Biochemist: The target is a heavy metal-associated domain protein from Desulfovibrio.

Target sequence: MVLPLKMKINMWEHSKECRMKILKVNGMRCGHCKAAVEEAAAKIPGVSNPVVDLDAKELRYEESAPVDEAALRQAIFDIGFDPQ

Starting antibody Fv: VH: DVQLQESGPSLVKPSQTLSLTCSVTGDSRTIFGWSWIRKFPGNRLEYMGYVLNSGSTYYNPSLKSRISITRDTSKNQYYLDLNSVTTEDTATYYCANNALDYWGQGTLVTVSA VL: DIVLTQSPATLSVTPGNSVSLSCRASQSVGSLLHWYQQKSHESPRLLIKYASELESGIPSRFRGRGRGTRFRLSINSVETEDFGMYFCQQSLNRPYTFGGGTKLEIK

The predicted pose of the binder on its target:
């Protein structure tokens, strides 16, 4: 199906929303935890706008390029948290 | 900068418990997990285990029945207990962060009758 | 456990020459392989993380490459302070394991 330009833009915006990723992370208990995880995640290629939700125990991020998820998990473990 | 320092006995008798302390000073605000590693005579390194910020631990299966890693976060101290030691446990013991980029200076522990 | 096999066991080199050290894993570790230097009476020093990322403060003459099961550490124009032991370490699977080491010594 060939989509009109407006629908292609909407699909691009919807596709961008579908590129949001969530990684469950246990052991984050404070603002320093949040900052440390976000900083570590930001160094991983392809991770954009990492944001920790402490109550949900989640790291949320956008994929600007394919992310090596094993490397991301290792970076979070390296600072002392438990990525699921 | 962060500094790690191991402390404890340098000589332990067979069948006793080896107890070591890792004391952390300096800016450790971005470090939330800690590891113990040992180096045997002959340059063989063995990863022993870790403790995470959650309090969750991992122990190398080769040591699981004899090892305990605990912490006192208010003192910024982390502890290794290794029960029922033999001469095969003679090694230099290191504490480190989980990334293994900050290490203590190491402490040689000799197990001898 | 993932076994890391380092070769050669000993590498003799004249300062100014270049060397390459090998680490082979018994199964793929992806990029989760790291390199350490340890000089006599010192603690291990992280050189390279994630196969190829130079740790801050490490001279650019050190270079890591590889993925999967075969990894190399290169040192261009070896300096006298580079002599000592070199270990690879994998962090894909627990327990984390180290290679048996390569001793870099003056020829």
């Amino acid at each position: 199906m060939v989509l009109p330009l407006k629908m292609k833009i909407n699909m691009w915006e919807h596709s961008k929303e579908c590129r949001m990723k969530i990684l469950k992370v246990n052991g984050m208990r404070c603002g320093h935890c949040k900052a440390a995880v976000e900083e570590a995640a930001a160094k991983i290629p392809g991770v954009s706008n990492p944001v920790v939700d402490l109550d949900a125990k989640e790291l949320r991020y956008e994929e600007s390029a394919p992310v090596d998820e094993a490397a991301l998990r290792q970076a979070i473990f390296d600072i002392g948290f438990d990525p699921q | 900068d962060v500094q790690l320092q191991e402390s404890g006995p340098s000589l332990v008798k067979p069948s006793q418990t080896l107890s070591l302390t890792c004391s952390v000073t300096g800016d450790s605000r971005t470090i939330f997990g800690w590891s113990w590693i040992r180096k045997f005579p002959g340059n063989r390194l063995e990863y022993m285990g870790y403790v995470l910020n959650s309090g969750s631990t991992y122990y190398n299966p080769s040591l699981k029945s004899r090892i305990s890693i605990t912490r006192d976060t208010s003192k910024n101290q982390y502890y290794l207990d290794l029960n029922s030691v033999t001469t095969e446990d003679t090694a230099t013991y290191y504490c480190a962060n989980n990334a293994l980029d900050y290490w203590g200076q190491g402490t040689l522990v000799t197990v001898s009758a | 456990d993932i076994v890391l096999t380092q070769s050669p066991a000993t590498l003799s080199v004249t300062p100014g020459n270049s060397v390459s050290l090998s680490c082979r894993a018994s199964q793929s570790v992806g990029s989760l392989l790291h390199w350490y230097q340890q000089k006599s009476h010192e603690s291990p020093r992280l050189l390279i993380k994630y196969a190829s990322e130079l740790e801050s403060g490490i001279p650019s003459r050190f270079r890591g490459r590889g993925r999967g099961t075969r990894f190399r550490l290169s040192i261009n124009s070896v300096e006298t302070e580079d002599f000592g032991m070199y270990f690879c370490q994998q962090s894909l699977n627990r327990p984390y394991t180290f290679g048996g080491g390569t001793k870099l010594e003056i020829k």

All structures and binding effects here are computed rather than measured.

In the first round, is L:Tyr96 to Asp, numbering each chain sequentially, predicted to strengthen or weaken binding?

Structural biologist: Predicted to weaken it. This CDR-L3 tyrosine packs against target Phe77, and with aspartate no reliable pose emerges. A short, charged side chain is probably a poor partner for that ring.

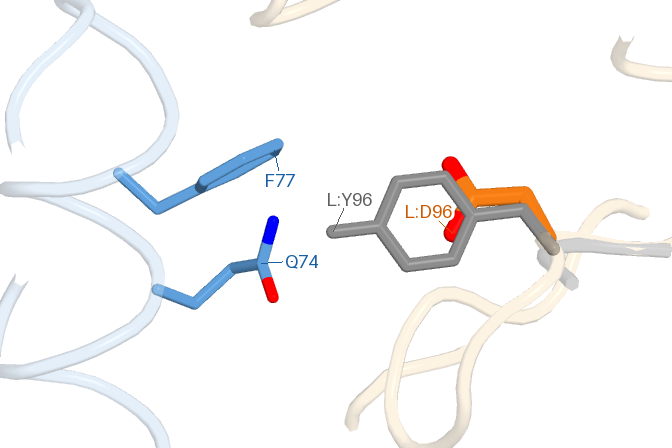
L:Tyr96 to Asp overlaid on the earlier pose, with the old side chain gray, the new one orange, and target Gln74 and Phe77 blue. Dashes in these pictures mark polar contacts in a single prediction; the description keeps to bonds found in a majority of the models.

Biochemist: Does L:Tyr96 to Gly strengthen the antibody's hold?

Structural biologist: No, predicted binding gets weaker, and the placement is again uncertain. Glycine offers target Phe77 no side chain and may also loosen the loop.

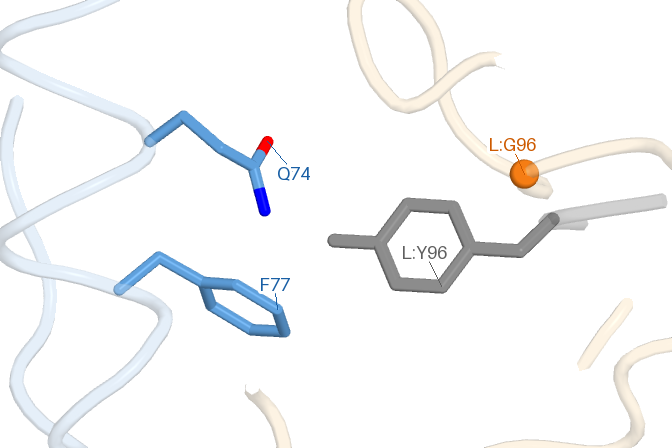
L:Tyr96 to Gly, with target Gln74 and Phe77.

Biochemist: If the current lead acquires H:Phe32 to Ala, which way would binding move?

Structural biologist: Downward, by the prediction. This CDR-H1 phenylalanine nestles against target His32, Cys33, Ala36, Ile79, Gly80 and Phe81, while its backbone hydrogen-bonds to that of Ile79. Alanine yields no dependable pose, presumably because a methyl cannot cover that patch.

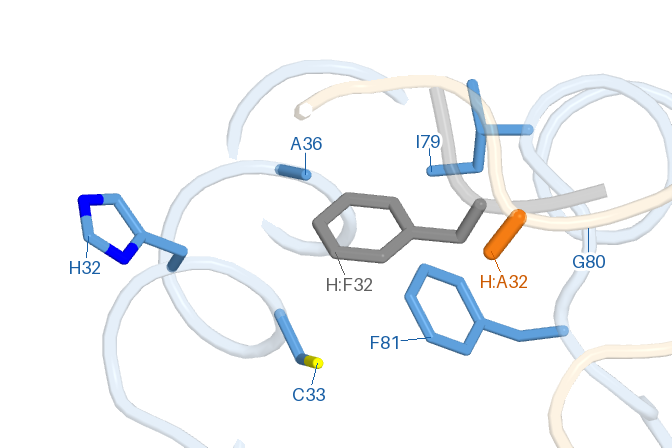
H:Phe32 to Ala, with target His32, Cys33, Ala36, Ile79, Gly80 and Phe81.

Biochemist: What is your best estimate for L:Tyr96 to Val?

Structural biologist: It preserves binding, by this estimate, although valine makes no consistent target contact. H:Leu52 trades target Phe77 for Phe81, L:Ser91 gains a hydrogen bond to target Gln74, and H:Gly33 and H:Asn53 each lose one. Valine may keep enough nonpolar bulk to support the loop, unlike glycine or aspartate.

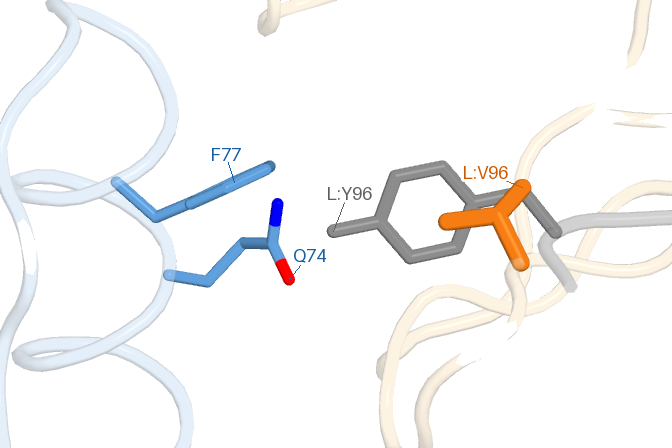
L:Tyr96 to Val, with target Gln74 and Phe77.

Biochemist: Would L:Arg94 to Tyr compromise the hold?

Structural biologist: Yes, severely, according to the prediction. This CDR-L3 arginine only grazes target Phe77, yet tyrosine leaves the binding mode unresolved. So faint a contact does not explain the drop.

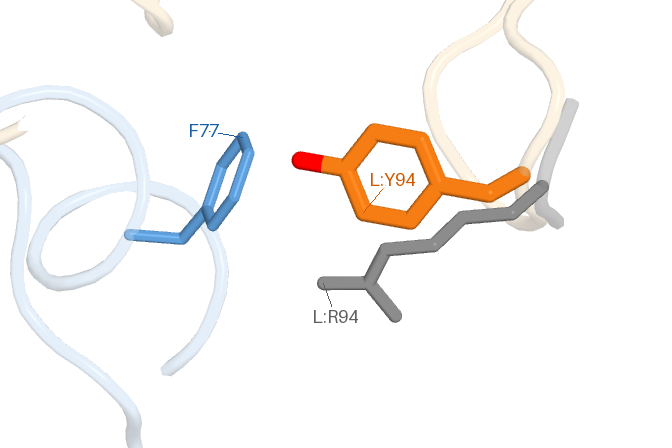
L:Arg94 to Tyr overlaid on the earlier pose, with target Phe77.

Biochemist: True or false: with H:Thr30 to Gln, the antibody binds less well than the current lead.

Structural biologist: False; it is predicted to bind about as well. The CDR-H1 threonine brushes target Ile79, and the longer glutamine also reaches His32, Ala36 and Glu39. These glancing contacts apparently add little, so threonine stays.

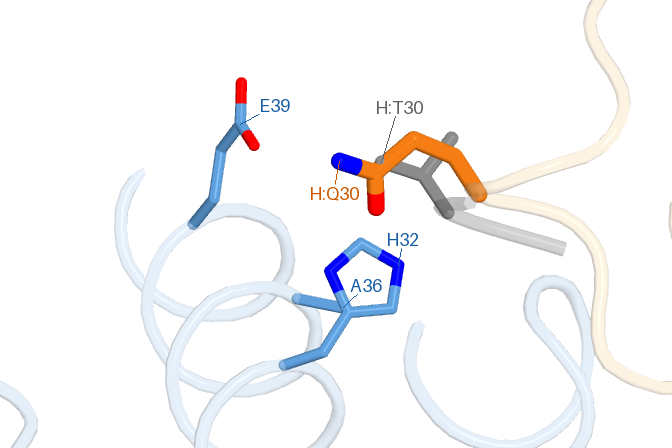
H:Thr30 to Gln, with target His32, Ala36 and Glu39.

Biochemist: Is H:Phe32 to Val predicted to strengthen or weaken binding?

Structural biologist: Predicted to weaken it, with no trustworthy pose. Valine, like alanine, is nonpolar, so that property alone seems insufficient. Spanning the target from His32 to Phe81 probably takes the ring's size and flat shape.

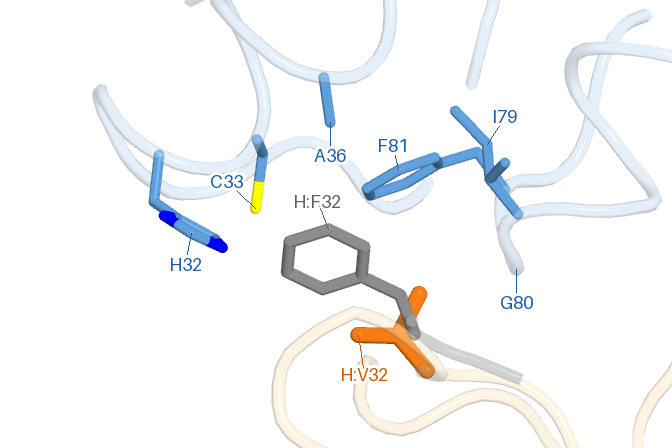
H:Phe32 to Val, with target His32, Cys33, Ala36, Ile79, Gly80 and Phe81.

Biochemist: Does H:Asn98 to Lys tighten the grip?

Structural biologist: No, computed binding gets weaker. The CDR-H3 asparagine lies against target Phe77 and Asp78. Lysine could in principle pair with that aspartate, but the complex becomes uncertain, perhaps because there is too little room.

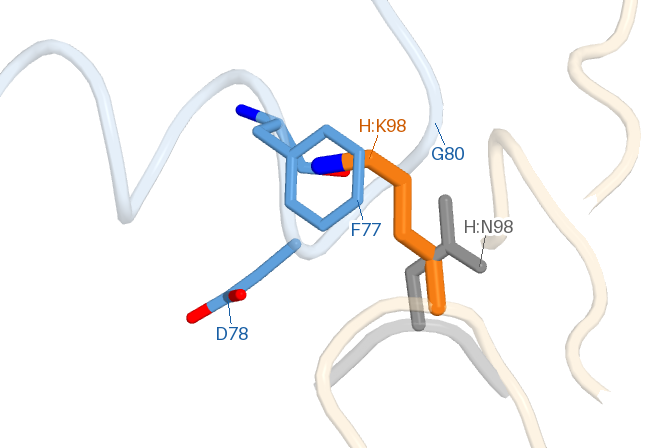
H:Asn98 to Lys overlaid on the earlier pose, with target Phe77, Asp78 and Gly80.

Biochemist: Suppose the current lead acquires L:Tyr96 to Phe. Where does binding go?

Structural biologist: Upward, the prediction says, and this becomes the current lead. The ring still packs on target Phe77, and H:Asn98 gains a hydrogen bond to that residue's backbone. The other shifts match those with valine, so they alone cannot explain the gain. The site seems to prefer a ring without the polar hydroxyl.

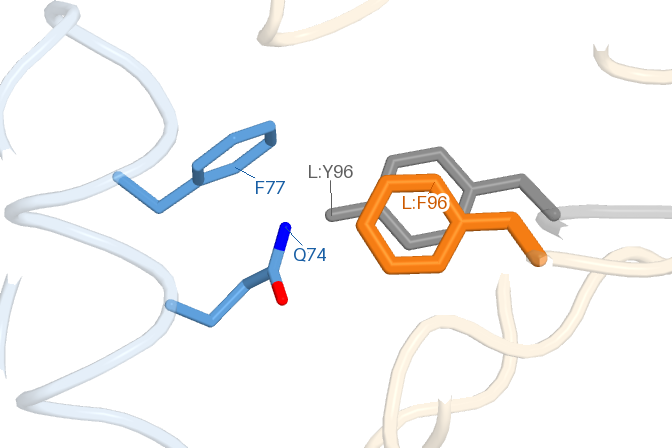
L:Tyr96 to Phe, with target Gln74 and Phe77.

Biochemist: Would you estimate that H:Leu52 to Asn strengthens, weakens or preserves binding?

Structural biologist: Strengthens, by this estimate, so it joins L:Phe96 in the current lead. The CDR-H2 leucine rests on target Gly80 and Phe81. Asparagine packs on Gly80 and Asp82, and hydrogen-bonds to Asp82 and the Phe81 backbone. H:Gly33 regains its bond to target Ile79, and H:Asn53 bonds to target Gly27 and Gly80, though L:Ser91 loses its bond. A compact amide likely satisfies polar groups that leucine cannot.

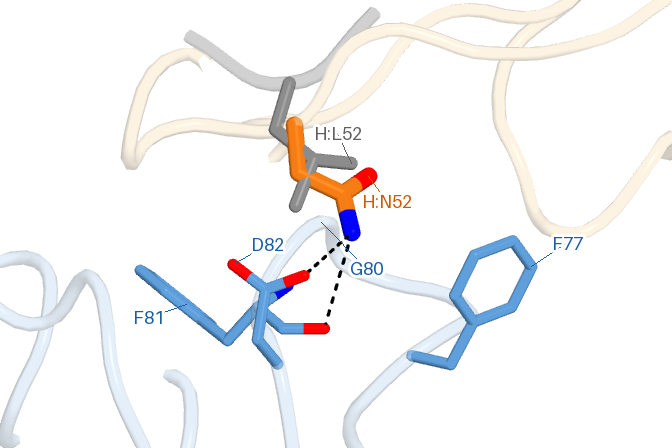
H:Leu52 to Asn, with target Phe77, Gly80, Phe81 and Asp82.

Biochemist: Is H:Gly33 to Lys likely to compromise the hold?

Structural biologist: Yes, the predicted loss is large. This CDR-H1 glycine makes a backbone-to-backbone hydrogen bond with target Ile79. Lysine gives no convincing pose, and its long side chain may block that close approach.

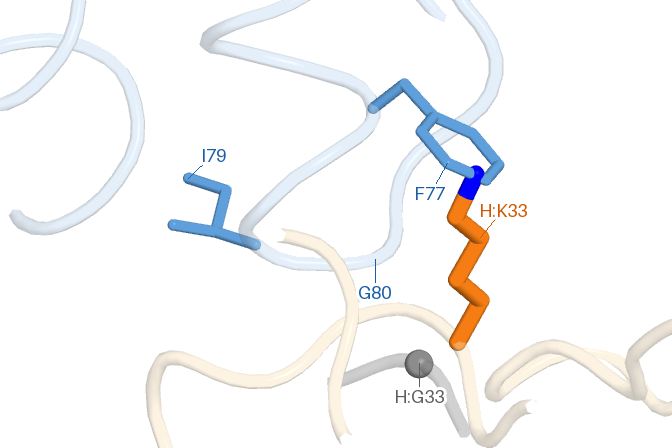
H:Gly33 to Lys overlaid on the earlier pose, with target Phe77, Ile79 and Gly80.

Biochemist: True or false: H:Gly33 to Asp binds less well than the current lead.

Structural biologist: True, far less well in the prediction, again without a settled pose. Since both charges fare badly, I suspect tight space beside target Ile79 or a backbone shape that needs glycine. Burying either charge could also be costly.

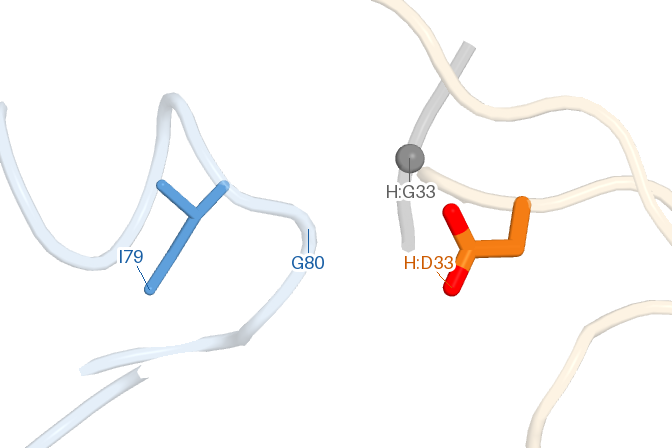
H:Gly33 to Asp, with target Ile79 and Gly80.

Biochemist: Is H:Asn52 to Lys expected to strengthen or weaken binding?

Structural biologist: Expected to weaken it greatly. Asparagine bonds to target Phe81 and Asp82, whereas lysine cannot be placed reliably despite the nearby negative charge. Leucine and asparagine are both shorter and neutral, which suggests that fit outweighs charge pairing here.

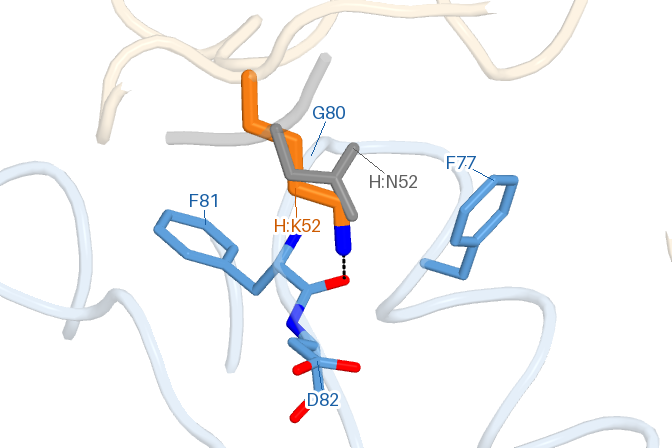
H:Asn52 to Lys, with target Phe77, Gly80, Phe81 and Asp82.

Biochemist: Does H:Ser54 to Asp strengthen the hold?

Structural biologist: No, modelled binding weakens. This CDR-H2 serine hydrogen-bonds to target Asp82 and, through its backbone, to Arg29. Aspartate merely packs on Gly27 and Arg29, and H:Asn52 loses its bonds to Phe81 and Asp82. Repulsion from Asp82 plausibly outweighs the contacts gained, H:Phe32 with target Ala36 and L:Ser91 with target Gln74.

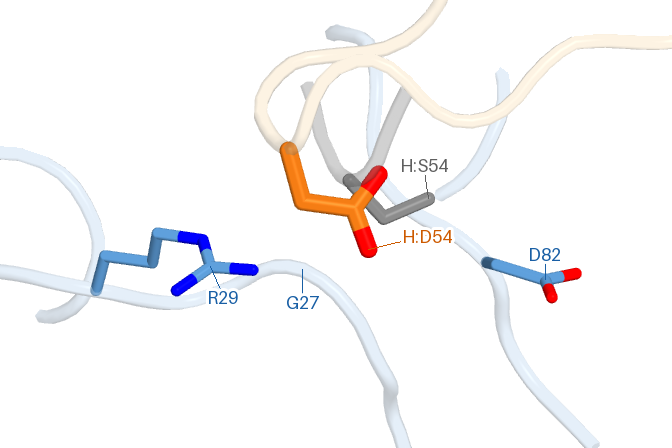
H:Ser54 to Asp, with target Gly27, Arg29 and Asp82.

Biochemist: If the current lead takes on L:Gly30 to Leu, which way would binding move?

Structural biologist: Sharply upward, as predicted, and the mutation is kept. The CDR-L1 glycine has no stable target contact, while leucine just skims target Ala70. L:Ser91 recovers its bond to target Gln74, but that bond also appears in a weaker variant. Leucine might steady the loop; the contacts do not account for so large a gain.

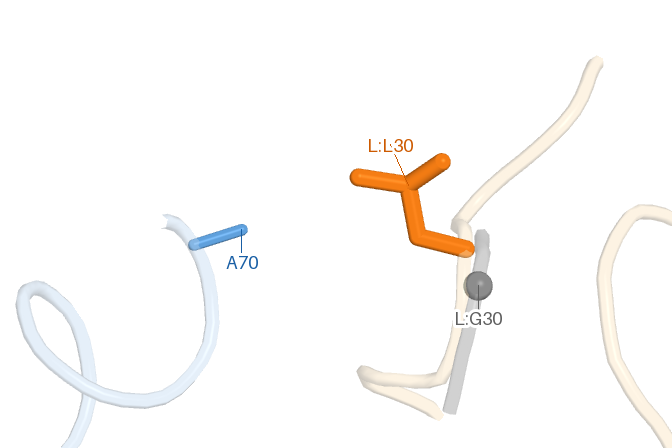
L:Gly30 to Leu, with target Ala70.

Biochemist: Which design is best overall?

Structural biologist: The one combining L:Tyr96 to Phe, H:Leu52 to Asn and L:Gly30 to Leu. It is predicted to bind far better than the start, with a confidently modelled interface.

Final sequence: VH: DVQLQESGPSLVKPSQTLSLTCSVTGDSRTIFGWSWIRKFPGNRLEYMGYVNNSGSTYYNPSLKSRISITRDTSKNQYYLDLNSVTTEDTATYYCANNALDYWGQGTLVTVSA VL: DIVLTQSPATLSVTPGNSVSLSCRASQSVLSLLHWYQQKSHESPRLLIKYASELESGIPSRFRGRGRGTRFRLSINSVETEDFGMYFCQQSLNRPFTFGGGTKLEIK

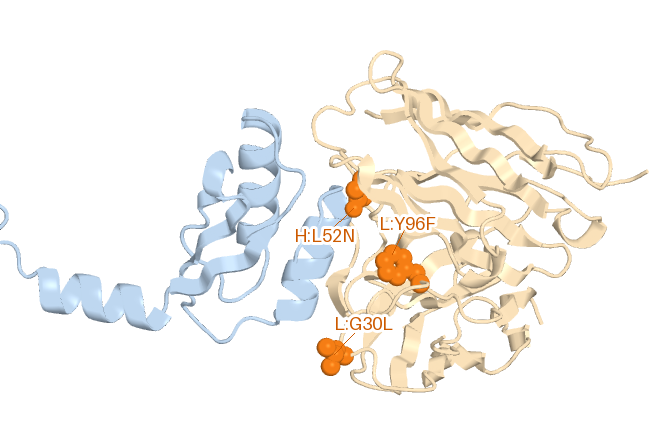
The final complex, with the target pale blue, the binder pale orange and the mutated side chains as orange spheres.

Biochemist: What does this target want from a binder?

Structural biologist: The predictions favor aromatic rings at two places: H:Phe32 against target His32, Cys33 and Phe81, and L:Phe96 alongside H:Tyr50 against target Phe77. They favor close backbone pairing along target Asp78 to Gly80, with glycine at H:33 and a compact asparagine at H:98. Around target Asp82, they favor small, neutral hydrogen-bonding residues: H:Asn52, H:Ser54 and H:Ser56.

On the light chain, leucine is preferred to glycine at L:30. The model also has L:Ser31, L:Tyr50 and L:Ser91 bonding to target Asp68, Asp78 and Gln74 respectively, though those positions are not varied.

The predictions argue against shrinking H:Phe32, glycine or aspartate at L:96, tyrosine at L:94, either charge at H:33, aspartate at H:54, and lysine at H:52 or H:98, even with a target aspartate close by.